Our starting design was a 63-residue minibinder, modelled with two helices lying against a DUF6545 domain-containing protein from Streptomyces. Every structure and every verdict on binding here came from computation, not experiment.

Target: MWTGISSPPTCPHRSSCSPASPPPSASPSPGSRPPAVDNLRAWRRYRLLKPLCAELQTLRAPTEGIIRWWDPPVVRLARQEIAIWDGVLACSPYLDDQVRMTAYAEAVASLAADGTSSVRSPHQATVVAEAAMLAAARMQVSHDAGAEVPARAGTLESISEPHLMVLLSRALSSSPIVAQARQAAARMATSHD

Starting binder: NRIRRIIILLLKLIRIIRLMAIIKKYIKKGSNPKERRSYERLYNRAKRRAERIFDELRYRFFR

This is the structural model for those sequences.
Amino acid sequence: MWTGISSPPTCPHRSSCSPASPPPSASPSPGSRPPAVDNLRAWRRYRLLKPLCAELQTLRAPTEGIIRWWDPPVVRLARQEIAIWDGVLACSPYLDDQVRMTAYAEAVASLAADGTSSVRSPHQATVVAEAAMLAAARMQVSHDAGAEVPARAGTLESISEPHLMVLLSRALSSSPIVAQARQAAARMATSHD
Amino acid sequence: NRIRRIIILLLKLIRIIRLMAIIKKYIKKGSNPKERRSYERLYNRAKRRAERIFDELRYRFFR
């Protein structure tokens, strides 16, 4: 329960107090967050994170086998974000920095080839590169029970910032560079045996 | 670089603590024991994530 500290009974401003009796009866709940706004934001974010959640879906424990249709959007988002973090943790041993560097070079080249000199998204190439690394790692988890640790371990920094997490999710579903990395990893995983 | 990584981990920790607070509200509201247990499990998963982030912050701070 959020019990906001009620306004002090004393006048906090010398001149602001003058508009007549400053209301010592401040509203009883100063932390009135509009629930509709919170749920709308949660619903939008929930939909934007669906591709990322879907990429990692088979790595999650089936602890959420029963989806409650009446769950509020903020709860649905919380379940989704926690499941995403668990899935990323499962992919962590297979994150290969070489895949990231290759995808980064391709993303930079693709941006230059657009003919616009506006490199306005310093995160765009980084996010695409990390999405490619994650997608490749996801394929290795499915097929490589024996741990073949990459020569150079990668890290996934975009997952830690809420805005970049959305961009990562978008790159997983829309980037051809990511799709190529996923296909290459899938080919190596099936030929491993 | 190291400062940036610490800031990123702090933002992640703040986000998960906010998610835990949201979940805890629904634990308190739950009148159905099965629903309450489901929210409690989710809360505990989030708590373990927060503990791992905190441990990682401590580890990086000393290195």

The binder's first helix ran along target Val74, Ala78 and Trp85, and its second covered target Val75, Arg79 and Ile82. Around this largely hydrophobic patch, binder arginines formed salt bridges with target Glu64, Glu81, Asp86 and Glu157. Each design was made from the current lead, the best so far, and compared with it.

## Position 11

We begin with Leu11Lys, in the binder's first helix, where the leucine had no steady contact with the target. The design came out ahead in the prediction and became the current lead. The lysine lay against target Glu161 and formed a salt bridge with it, while the pose shifted and binder Leu19 lost touch with target Glu81. Giving that acidic loop residue a positive partner probably explained the gain.

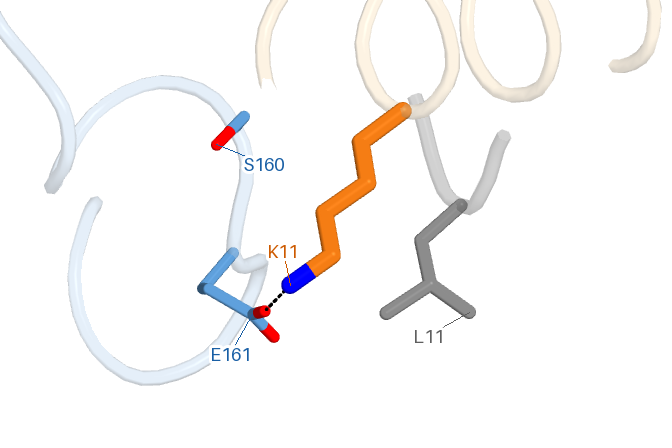
Leu11Lys beside target Ser160 and Glu161, with the old side chain gray, the new one orange and target residues blue. Throughout, dashed lines are the polar contacts of just the one model drawn; the text counts only contacts that most of the models share.

## Positions 42 and 45

Leu42Phe/Arg45Val changed the second helix. The leucine had rested on target Arg79 and Ile82, and the arginine had touched Ile82 and paired with Asp86. Predicted binding was far weaker, and the model could not place the binder reliably. Crowding by the ring or loss of the salt bridge might have been responsible.

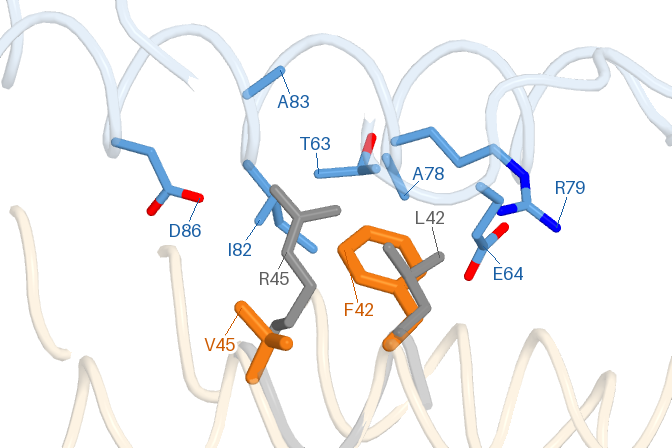
Leu42Phe/Arg45Val laid onto the earlier pose, near target Arg79, Ile82 and Asp86.

## Positions 26 and 35

In Tyr26Met/Glu35Ser, the tyrosine had covered target Pro72, Val74 and Val75, and the glutamate had hydrogen-bonded to target Trp70. This design underperformed in silico. Its pose was uncertain, so we could only suspect that the ring, the hydrogen bond or both had helped secure this end of the interface.

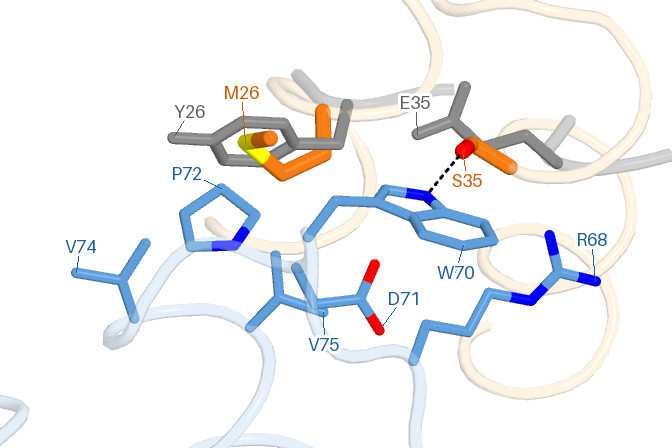
Tyr26Met/Glu35Ser with target Trp70, Pro72, Val74 and Val75.

## Positions 8 and 45

Ile8Val/Arg45Ala shortened two side chains, one that lay against target Glu157 and one that reached target Ile82 and Asp86. The pair came out behind in the prediction. Valine only grazed target Glu157 and Ser160, and alanine made no lasting contact. Either loss could have mattered.

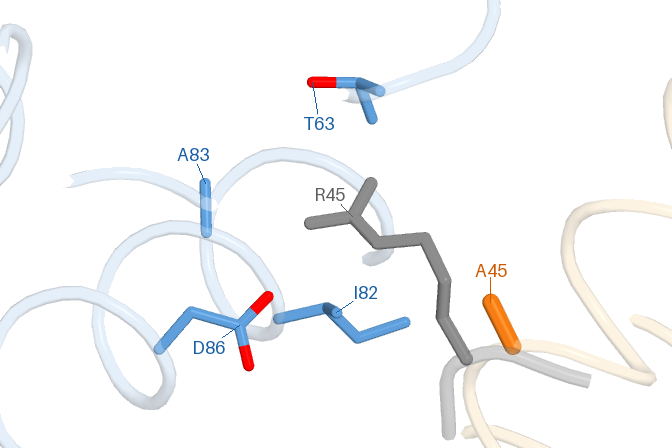
Arg45Ala near target Thr63, Ile82 and Asp86.

## Position 45

Arg45Tyr, on its own, put an aromatic ring in place of the arginine that met target Ile82 and Asp86. The mutation was predicted to be damaging. No dependable pose emerged, though in this background the salt bridge may have been worth more than a ring.

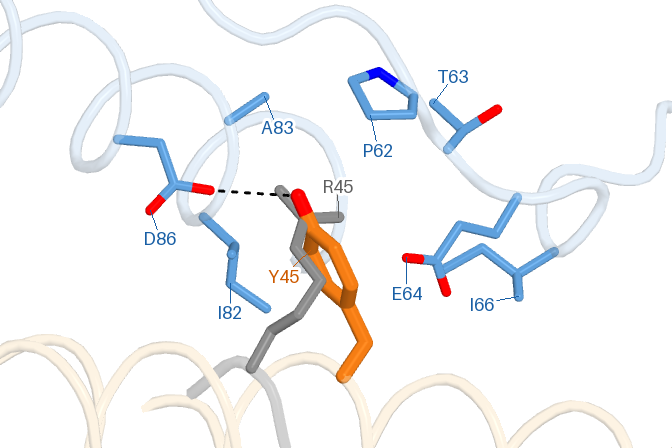
Arg45Tyr near target Glu64, Ile82 and Asp86.

## Position 49

One helical turn along, Arg49Leu replaced an arginine that leaned on target Trp85 and also paired with Asp86. This design outperformed the current lead in silico and took its place, carrying Lys11 forward. The leucine nestled against target Ile82, Trp85 and Leu89. Covering that hydrophobic cluster apparently outweighed the lost salt bridge, perhaps because binder Arg45 still paired with target Asp86.

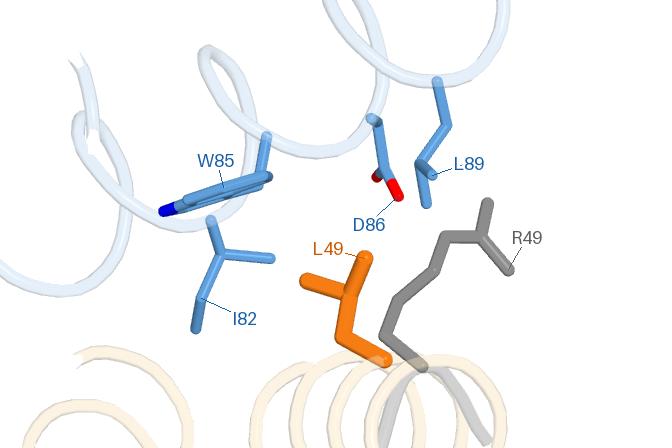
Arg49Leu among target Ile82, Trp85, Asp86 and Leu89.

## Position 8

Ile8Val now came alone, trimming the side chain that touched target Glu157. Predicted binding was essentially unchanged, so the lead stayed. Valine contacted target Thr155 and Glu157. Elsewhere, binder Arg5 gained a hydrogen bond to the backbone of target Ala153, while contacts with target Val74 and Asp71 disappeared. In hindsight, Arg45Ala looked the likelier cause of the earlier pair's decline, although the background had differed.

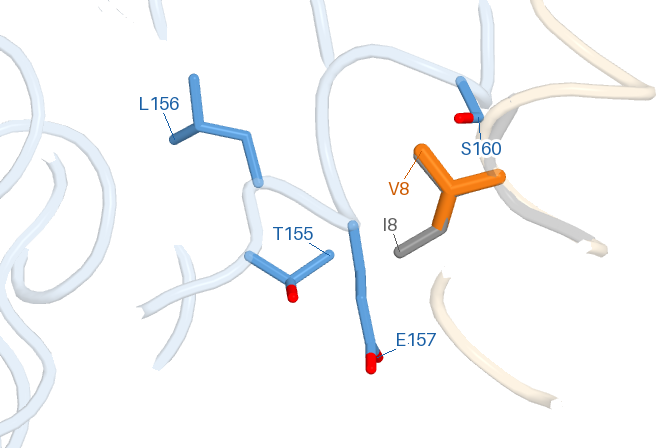
Ile8Val near target Thr155 and Glu157, with the old binder laid onto the new pose.

## Position 42

Leu42Ile moved the branch point of the side chain sitting on target Arg79 and Ile82. Predicted binding was weaker. Isoleucine kept only the Arg79 contact, and binder Tyr39 lost its hydrogen bond to target Asp71, although binder Arg52 gained a salt bridge with target Asp86. Leucine's particular shape seemed to matter for reaching both partners.

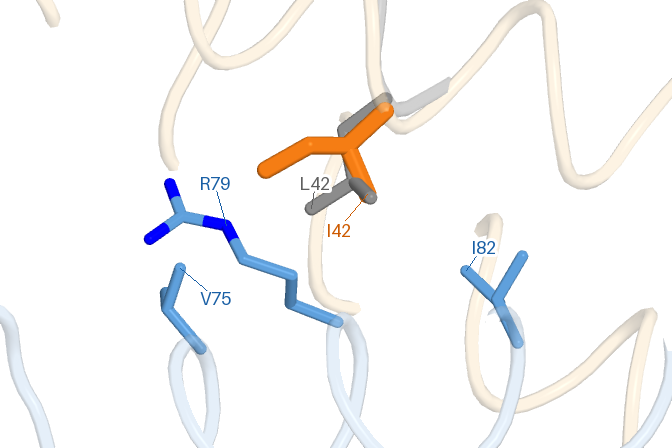
Leu42Ile with target Val75, Arg79 and Ile82.

## Position 46

Ala46Phe enlarged a small residue that sat against target Ile82. The design underperformed in silico. The ring reached target Ala78 and Ile82, but binder Leu19 lost Ala78 and binder Leu42 lost Ile82. Despite a new salt bridge from binder Arg45 to target Glu64, the bulk probably cost more by displacing its neighbours than it added.

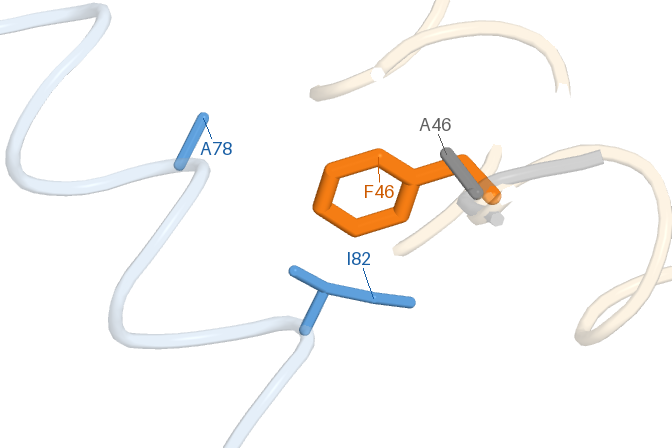
Ala46Phe against target Ala78 and Ile82.

## Position 41

Arg41Ala removed a side chain that only brushed target Glu64. The mutation was predicted to be tolerated, without displacing the lead. Alanine had no stable partner, suggesting that the arginine had contributed little.

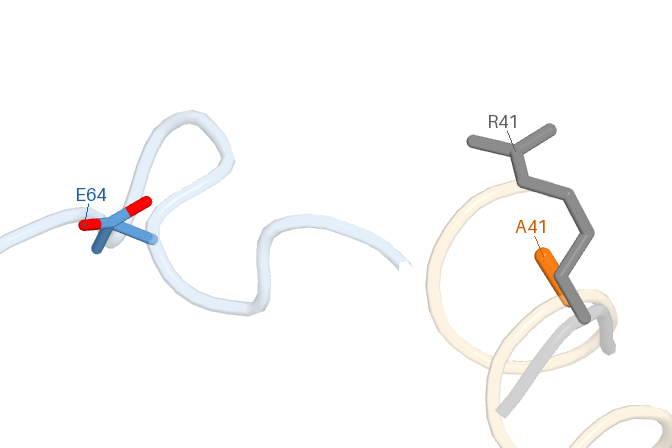
Arg41Ala and target Glu64.

## Position 8, with serine

Ile8Ser put a small polar residue where isoleucine lay against target Glu157. It came out about level in the prediction and was not kept. Serine hydrogen-bonded to target Ser160. Like the valine result, this suggested a forgiving position beside a polar surface.

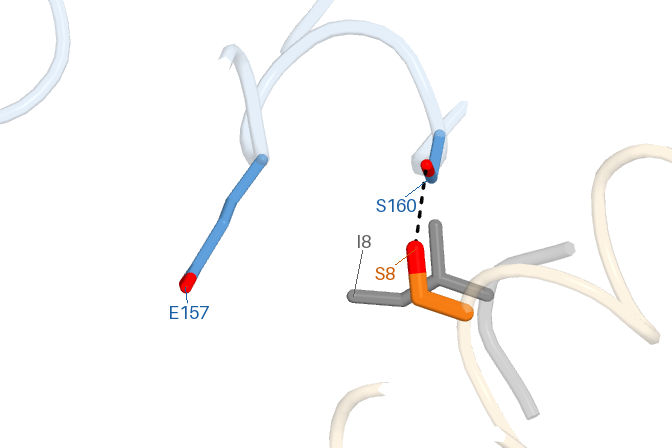
Ile8Ser with target Glu157 and Ser160.

## Position 34

Lys34Ser changed a second-helix residue with no consistent target contact. Predicted binding hardly moved, and the lead stood. Serine just skimmed target Arg68, and binder Arg45 came near the like charge of target Arg60. Position 34 was probably too peripheral to matter much.

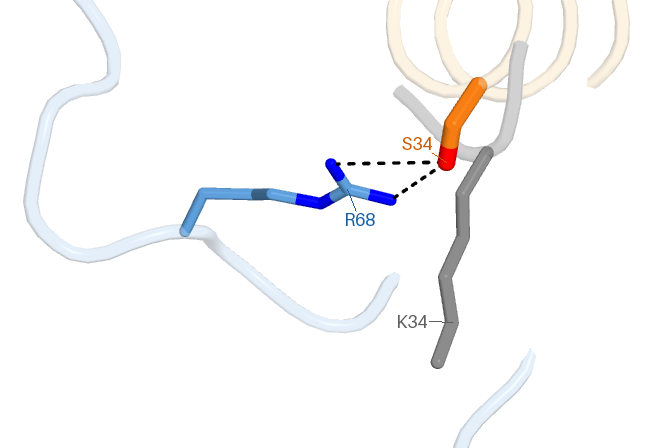
Lys34Ser near target Arg68.

## Positions 42 and 49

Leu42Glu/Leu49Phe replaced two leucines, the first on target Arg79 and Ile82, the second on target Ile82, Trp85 and Leu89. The design came out far behind in the prediction. Glutamate touched Arg79 without forming a salt bridge, and phenylalanine met Trp85, Asp86 and Leu89. Neither reached Ile82, a plausible cause even though binder Leu19 now did. The blame could not be divided between them.

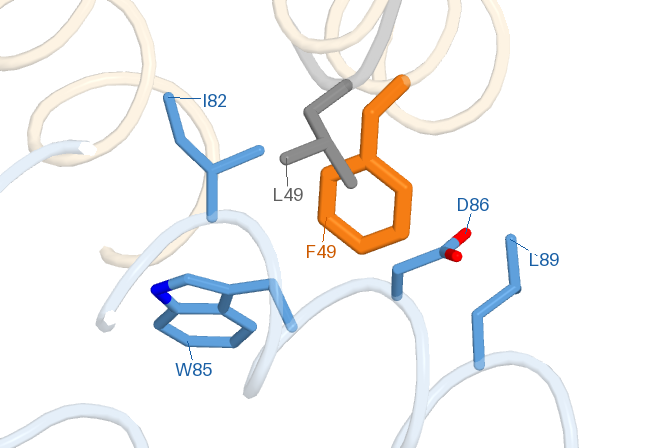
Leu49Phe near target Ile82, Trp85, Asp86 and Leu89.

## Position 46, with tyrosine

Ala46Tyr placed a large, hydroxyl-bearing ring where alanine touched target Ile82. It was predicted to be severely damaging, and the binder found no convincing placement. As with phenylalanine, the likely problem was lack of room.

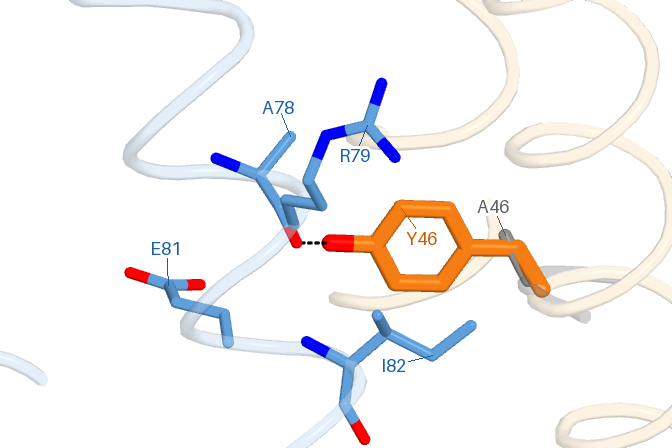
Ala46Tyr near target Ala78, Arg79, Glu81 and Ile82.

## Positions 12 and 45

Lys12Leu/Arg45Tyr changed both helices. The lysine had rested on target Trp85, and the arginine had touched target Ile82 and paired with Asp86. Predicted binding was far stronger, making this the current lead. Leucine contacted target Trp85 and Ile159, while tyrosine lay against Ile82 and Asp86 and hydrogen-bonded to the latter. Binder Arg15, Ile16 and Leu19 gained contacts with target Pro162, Trp85 and Ile82 respectively, though those of binder Ile22 with target Val74 and binder Tyr39 with target Asp71 were lost.

Fuller hydrophobic coverage plausibly explained the gain. But Arg45Tyr alone had been predicted to be damaging before Leu49 arrived, and Lys12Leu was never tried alone. Tyrosine may have suited its new surroundings, or leucine may have compensated for it.

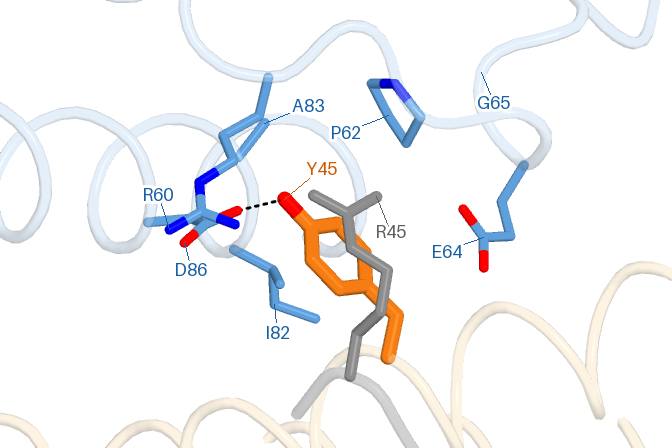
Arg45Tyr near target Glu64, Ile82 and Asp86.

That design, Leu11Lys/Lys12Leu/Arg45Tyr/Arg49Leu, was the best overall. It far outperformed the start in silico, with a confidently modelled interface.

Final binder: NRIRRIIILLKLLIRIIRLMAIIKKYIKKGSNPKERRSYERLYNYAKRLAERIFDELRYRFFR

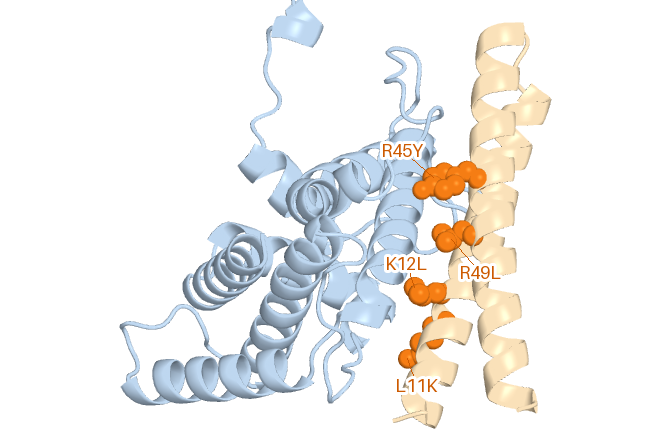
The final complex, with the target pale blue, the binder pale orange and side chains that differ from the start as orange spheres.

So what did this target want? The predictions favored hydrophobic coverage of target Ile82, Trp85 and Leu89, supplied by binder Leu12, Ile16, Leu19, Leu42, Ala46 and Leu49, with Tyr26 and Tyr39 over target Val75. They favored positive partners for the surrounding acids, notably binder Lys11 for target Glu161, while binder Arg52 paired with target Asp86 in the final model. Position 45 did best with a long side chain reaching target Ile82 and Asp86, tyrosine succeeding only alongside Leu12 and Leu49. Binder positions 8, 34 and 41 tolerated smaller residues. The predictions argued against replacing Leu42, shortening position 45, altering Tyr26 and Glu35 together, or forcing a ring into position 46.